# Minibinder variants against a CopC domain-containing protein

The starting design is a 68-residue helical minibinder that sits on a mostly loop-built patch of a CopC domain-containing protein from Alphaproteobacteria. Structures and binding effects here come from a prediction model, so they are plausible estimates rather than measurements.

Target: MRRSLLQVAVLASGFAWAAAMPASAGTVLISADEAKLPPPAGAVAVATRGITRGPKIAYVATADPAKSPMRLQLKFESFGGSKIDTDSLKVTYIKNPAIDLTPRLKPFVKPDGIDMPDAELPAGDHVIRVDVKDSEGRTASTSFTLKVAP

Starting design: QNPYFDELSSYDQKVYRILARRYSKEFEEKGMSDEERFEFIEKEGLKLFDEFFKKFGKQDKAFLKSLQ

Structure prediction before any mutation:
């Protein structure tokens, strides 16, 4: 009799504990189907051309190779009294066709970068392109490879 | 014209035009190609930008004015 009442209380406690975990650790950055897409036919030309010091994008590797879920961290730097225009941000998974990752990263965008703490993606190498402007219209473009272990 | 110019931001296009005019005689005397001229202006622009902001702080509009 007492053990069945305790099991009911444990189930209610377990429900409250499960409800306290609605903030799932992972957000899918790249699906398995997207990772299976063919690469683009040629080299991706990613060159920042500038005469003054425009914005900078730096990829911060936390592990090499990473395991999914991984922390995806980018730093933005602006110069000359300009600010980063975060609304100009474009993040592209370099596949054929290219996949726009920008909406998936939007909740994690800050004026000084991107910090996605638990990005889920399949094992393999993933080429990512990032484009951003400063408040003076200067553009930064970079690409990097996310390396994910099996 | 210069294929590299169209890739520049509108701010850097303004800087390019000023420096291209400033050094036009040197470019002609040395027989510099369009690519060589662009590379010179890239290097000079970055140098002048960094020197200005090291000395006077962060004011992009003041830098443009200082070149004119």
């Amino acid at each position: 009799m007492r053990r069945s009442l305790l099991q009911v209380a444990v189930l209610a406690s377990g429900f409250a504990w499960a409800a306290a975990m609605p903030a799932s650790a992972g957000t899918v950055l790249i699906s398995a189907d997207e990772a299976k897409l063919p690469p683009p036919a040629g080299a991706v030309a990613v060159a920042t051309r500038g005469i003054t010091r425009g914005p900078k994008i730096a990829y911060v590797a936390t592990a090499d190779p990473a395991k999914s879920p991984m922390r995806l961290q980018l730093k933005f730097e602006s110069f000359g009294g300009s600010k980063i225009d975060t609304d100009s941000l474009k993040v592209t998974y370099i596949k054929n066709p290219a996949i726009d990752l920008t909406p998936r990263l939007k909740p994690f965008v800050k004026p000084d970068g991107i910090d996605m703490p638990d990005a889920e993606l399949p094992a393999g190498d993933h080429v990512i392109r990032v484009d951003v402007k400063d408040s003076e219209g200067r553009t930064a473009s970079t690409s990097f490879t996310l390396k994910v272990a099996p | 014209q210069n294929p590299y110019f169209d890739e520049l931001s509108s701010y850097d296009q303004k800087v390019y035009r000023i420096l291209a005019r400033r050094y036009s005689k040197e470019f002609e005397e040395k027989g510099m190609s369009d690519e060589e001229r662009f590379e010179f202006i890239e290097k000079e622009g970055l140098k002048l930008f960094d020197e200005f902001f090291k000395k006077f702080g962060k004011q992009d509009k003041a830098f443009l004015k200082s070149l004119q």

Helices 2 and 3 of the binder flank the target loop R49–R53, while the start of helix 4 meets target G80, E136 and R138. Below, target residues are labelled as such and all others belong to the binder. Each variant is made from the current lead, initially the starting design, and compared with it.

1. Y11R, G45L and L46Y. Y11, in helix 2, rests against target T52, E136 and R138. In helix 3, G45 grazes target I51, and L46 makes a backbone hydrogen bond with it while touching target T52 and R53. The variant is expected to be a weaker binder. No reliable pose emerges, but extra bulk at 45 and 46 may crowd the target loop.

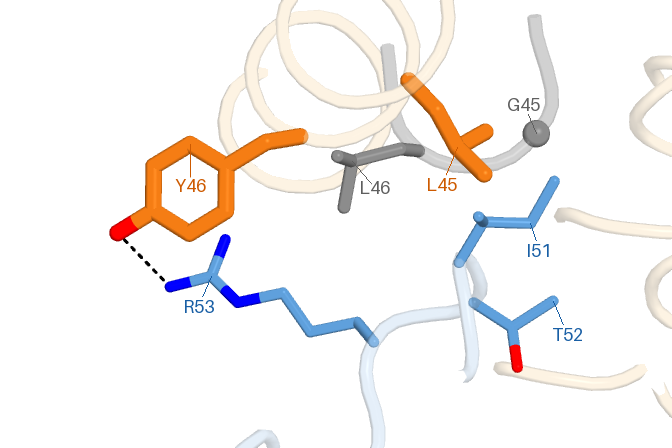
L46Y and G45L near target I51, T52 and R53, with old side chains gray, new ones orange and target residues blue. Here and below, any dashes link polar atoms that lie close in one sampled model; only those that persist from model to model count as bonds in the text.

2. F49Y and Q59D. F49, in helix 3, lies against target T52 and R53, and loop residue Q59 just brushes target G80. The predicted effect is large and positive, making this the current lead. Y49 keeps the ring's packing and adds a hydrogen bond to the target G80 backbone, while D59 remains peripheral and K58 leaves target G81. The hydroxyl probably helps by linking two target loops through one side chain, though neither mutation is tested alone.

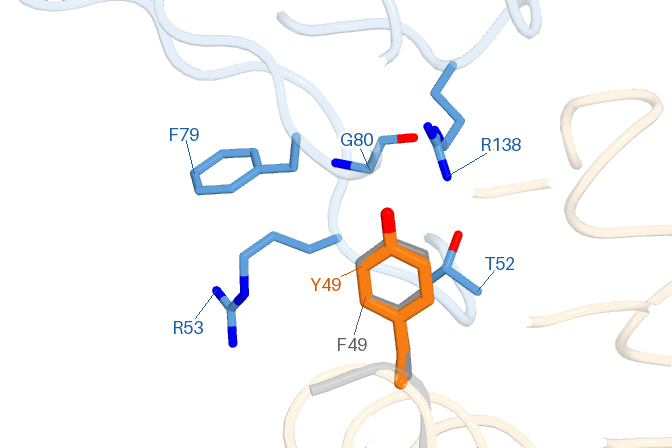
F49Y among target T52, R53, G80 and R138.

3. L8F and S9A. In the loop before helix 2, L8 contacts target G50 and I51, and S9 contacts target G137 and R138. A much weaker binder is expected. The model cannot place it with confidence. The ring may fit poorly against the target, or losing the serine hydroxyl may unsettle the start of the helix.

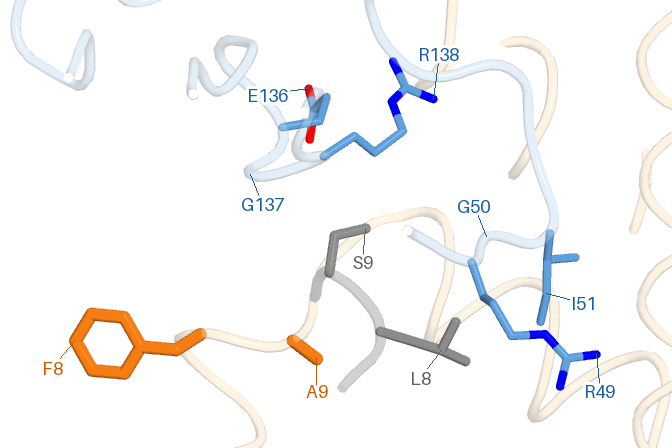
L8F and S9A, overlaid on the earlier design's pose, near target G50, I51, G137 and R138.

4. S9Q and Y11H. S9 sits against target G137 and R138, and Y11 spans target T52, E136 and R138. The predicted effect is strongly negative. There is no dependable pose to inspect, although histidine's smaller, more polar ring plausibly covers this surface less well.

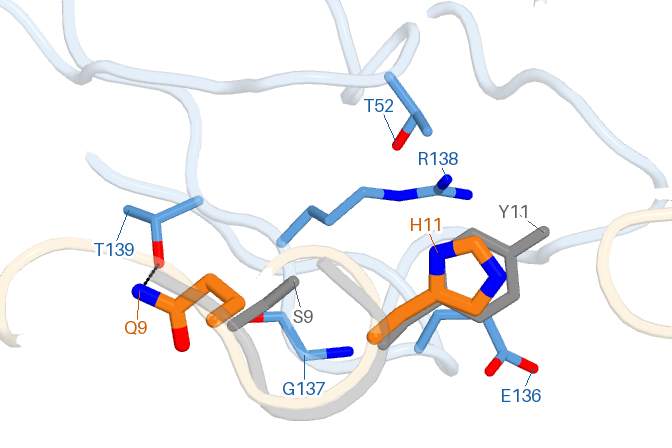
S9Q and Y11H beside target T52, E136, G137 and R138.

5. D50E and F53Y. In helix 3, D50 forms a salt bridge with target R53, and F53 covers target G80. This variant is expected to bind more weakly. Both new residues keep those contacts and Y4 reaches target R49, but V15 loses target I51 and T52, and L46 loses target R53. The slightly longer side chains may shift the helices on the central loop.

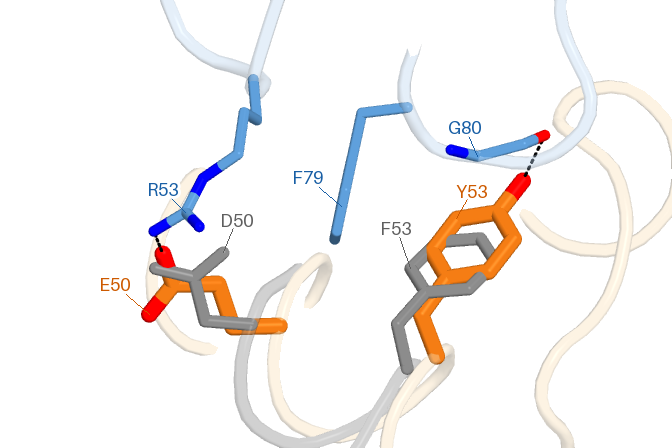
F53Y and D50E beside target R53, F79 and G80.

6. F38L and L46F. F38, in helix 3, leans on target R49, while L46 touches target R53 and bonds to the target I51 backbone. The predicted effect is negative. L38 makes no lasting contact, and F46 retains only the backbone bond. Y4 gains target R49, but V15 slips off target T52. Lost packing against the two arginines is a likely cost.

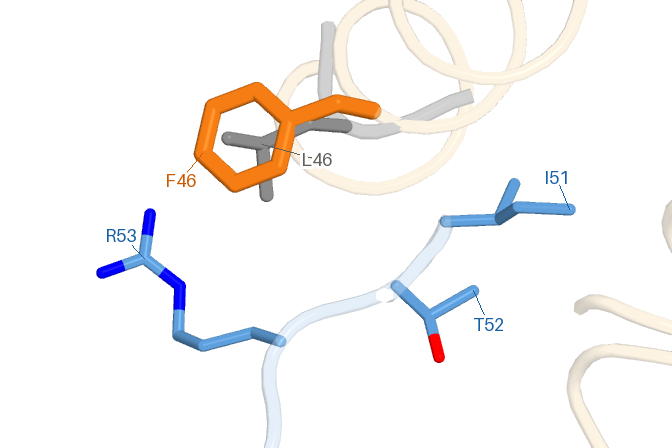
L46F next to target I51, T52 and R53.

7. Y49H and D60L. Y49 packs against target T52 and R53 and bonds to the target G80 backbone. D60, in helix 4, has a backbone bond to target G80 and a salt bridge with target R138, but lies near the like-charged target E136. The variant is expected to be a far weaker binder. H49 bonds to the target R53 backbone instead and touches target F79. L60 keeps the backbone bond but only packs against target E136 and R138. Added packing elsewhere apparently cannot make up for losing the tyrosine's bond and placing a hydrophobic group between charges.

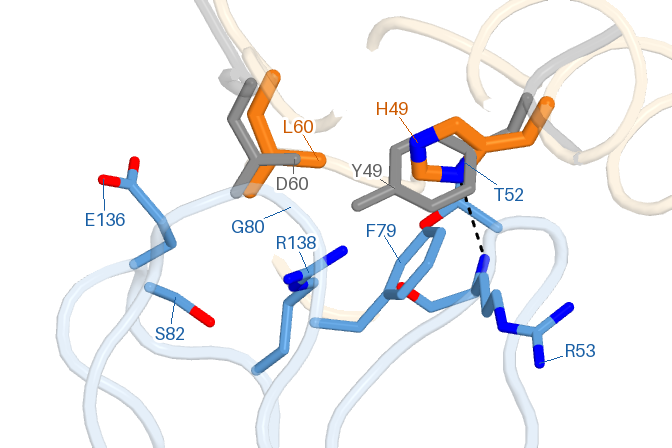
D60L and Y49H among target R53, F79, G80, E136 and R138.

8. D12S and F53L. D12, in helix 2, hydrogen bonds to the backbone of target I51 and T52 and to that threonine's side chain. F53 rests on target G80. A weaker binder is expected. L53 still touches the glycine, and S12 keeps the side-chain bond but loses those to the backbone. Serine is probably unable to replace a carboxylate that holds several groups at once.

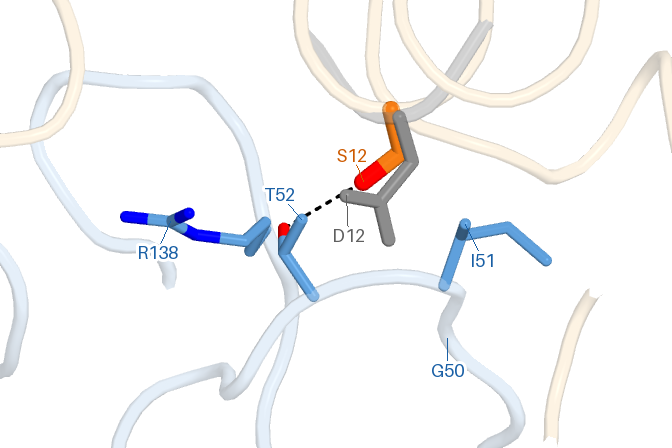
D12S facing target G50, I51 and T52.

9. D12N, V15Q and F38E. D12 bonds to target I51 and T52, V15 packs against the same pair from helix 2, and F38 contacts target R49. The predicted effect is negative and large. No trustworthy pose results. Removing the aspartate's charge and making two hydrophobic contacts polar could each loosen the hold on this loop.

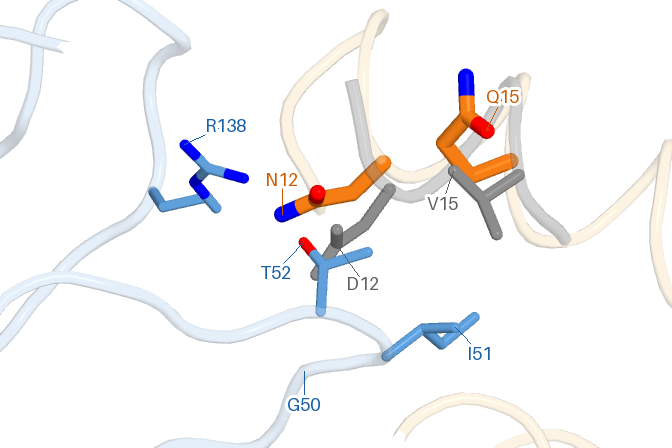
D12N and V15Q, overlaid on the earlier design's pose, near target I51 and T52.

10. F52Y and D60N. F52, in helix 3, has no persistent target contact. D60 bonds to the target G80 backbone and lies between target E136 and R138. This variant is expected to be a stronger binder and becomes the current lead. Y52 stays off the interface. N60 keeps the backbone bond and trades the salt bridge for a hydrogen bond to target E136, while Y49 gains one to target R138. A neutral amide likely relieves the repulsion while staying polar, though F52Y may contribute indirectly.

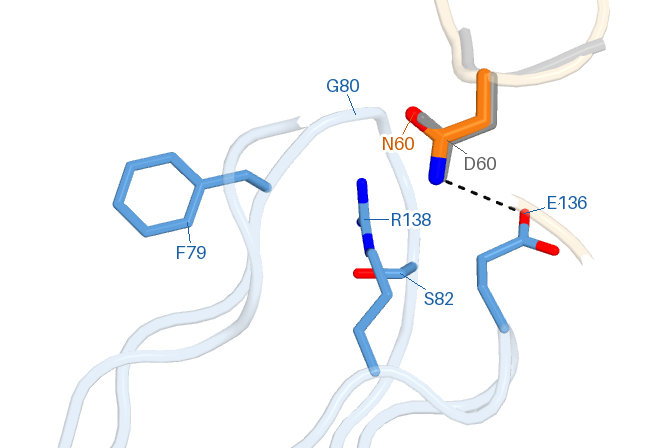
D60N beside target G80, E136 and R138.

11. Y4H, E29K and F53M. Y4, in helix 1, only skims target R49. E29, in helix 2, is off the interface, and F53 lies on target G80. The predicted effect is positive, and all three mutations pass into the current lead. Each new residue makes much the same contacts as the old. D50 adds packing on target R53, while F38 loses target I51 and L46 loses target T52. These shifts do not clearly explain the gain.

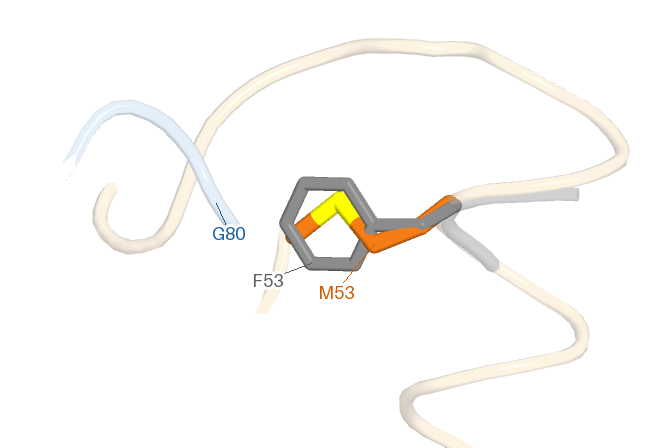
F53M next to target G80.

12. S9E and E42Q. S9 touches target G137 and R138, and E42, in helix 3, forms a salt bridge with target R49. The variant is expected to be a weaker binder. E9 retains only the glycine contact, and Q42 exchanges the salt bridge for a hydrogen bond to the target G50 backbone. Despite new packing by F38 and L46, weaker engagement of the target's arginines probably dominates.

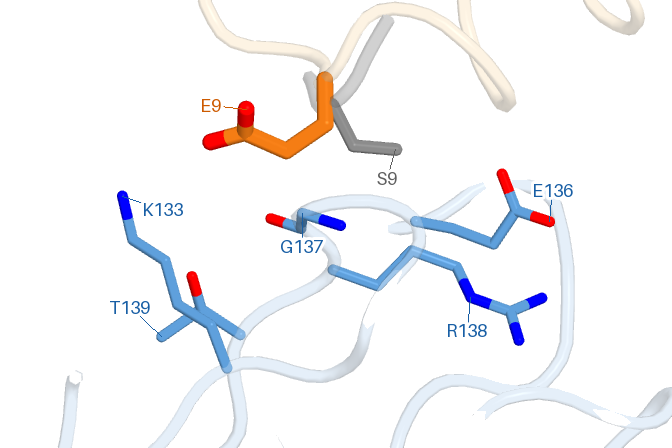
S9E near target E136, G137 and R138.

13. Y11K, D12Y and G45F. Y11 contacts target T52 and E136, D12 hydrogen bonds to target I51 and T52, and G45 lightly touches target I51. The predicted effect is heavily negative. The binder's placement becomes uncertain. Rings at 12 and 45 plausibly obstruct the space the target loop occupies, besides removing the carboxylate that holds it.

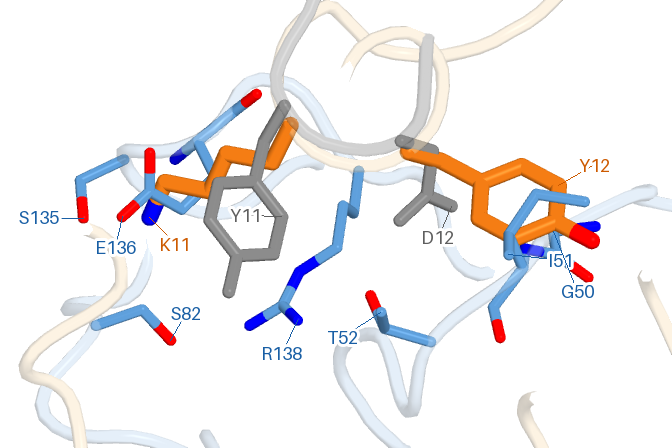
D12Y and Y11K, overlaid on the earlier design's pose, near target I51, T52 and E136.

14. Y11K and E35N. Y11 packs against target T52 and E136, and E35, in helix 3, now has a salt bridge with target R49. Weaker binding is expected. K11 touches target E136 without forming a salt bridge, and both it and V15 lose target T52. N35 disengages, though D12 gains a salt bridge with target R138. Reduced cover over the threonine and the lost E35 charge pair may both matter.

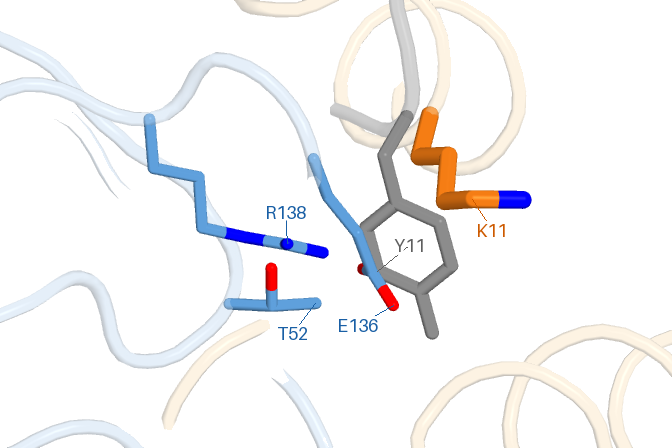
Y11K among target T52, E136 and R138.

15. L8G, Y49N and N60F. L8 lies on target G50 and I51. Y49 hydrogen bonds to target G80 and R138, and N60 to target G80 and E136. The expectation is a much weaker binder. The model finds no convincing pose, perhaps because packing is stripped from 8 and 49 while a hydrophobic ring enters a charged site.

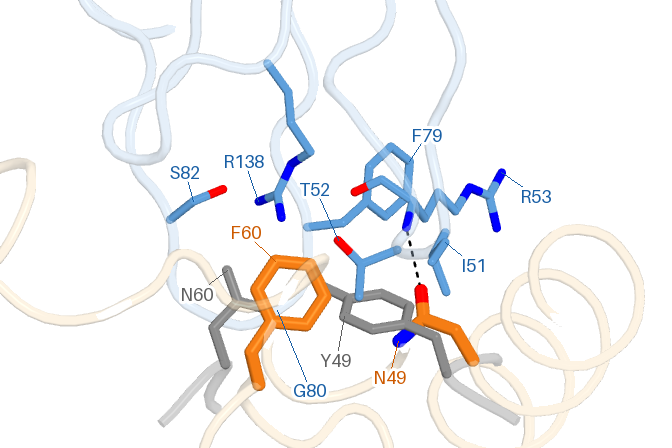
N60F and Y49N among target T52, R53, G80 and R138.

16. Y49F and N60D. These restore the starting residues where Y49 bonds to target G80 and R138 and the N60 side chain bonds to target E136. The predicted effect is negative. F49 keeps its packing but loses the hydrogen bonds, and D60 regains both the salt bridge with target R138 and the unfavorable approach to target E136. This supports the value of Y49 and N60 as a pair without separating them.

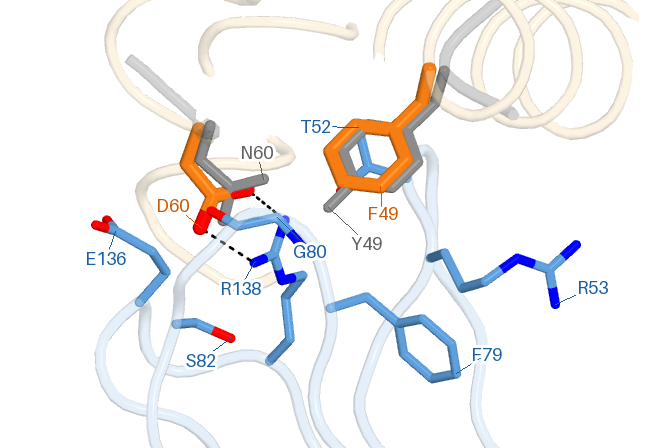
N60D and Y49F beside target G80, E136 and R138.

The best design is variant 11, which carries Y4H, E29K, F49Y, F52Y, F53M, Q59D and D60N. Its modelled interface is confident, and it is expected to be a far stronger binder than the starting design.

Final design: QNPHFDELSSYDQKVYRILARRYSKEFEKKGMSDEERFEFIEKEGLKLYDEYMKKFGKDNKAFLKSLQ

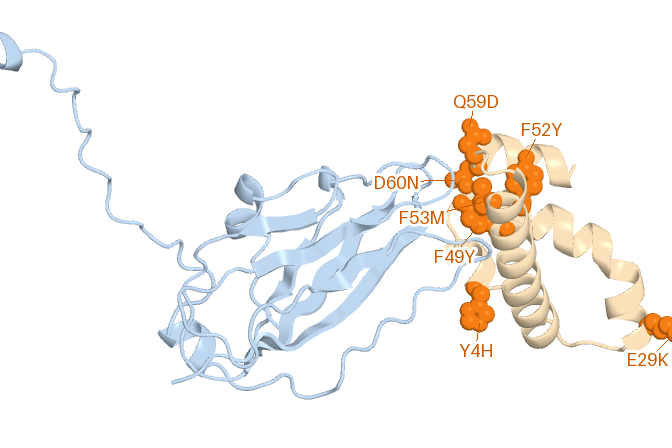
The whole final complex, with the target pale blue, the binder pale orange and side chains that differ from the start as orange spheres.

The predictions favor a close grip on the target's R49–R53 loop, although every variant combines mutations, so single-position preferences are inferred. Aspartate at 12 holds the backbone of target I51 and T52, surrounded by packing from L8, Y11, V15, Y16, I41 and L46. Acidic residues at 35, 42 and 50 pair with target R49 and R53, and F38 adds packing on the former.

Toward target G80, E136 and R138, the predictions favor tyrosine at 49, which both packs and hydrogen bonds, and a neutral polar amide at 60. Serine suits 9, and methionine is accommodated at 53. They disfavor bulk at 12 and 45, aromatic rings at 8 and 46, replacing the tyrosines at 11 or 49, and hydrophobic side chains at 60.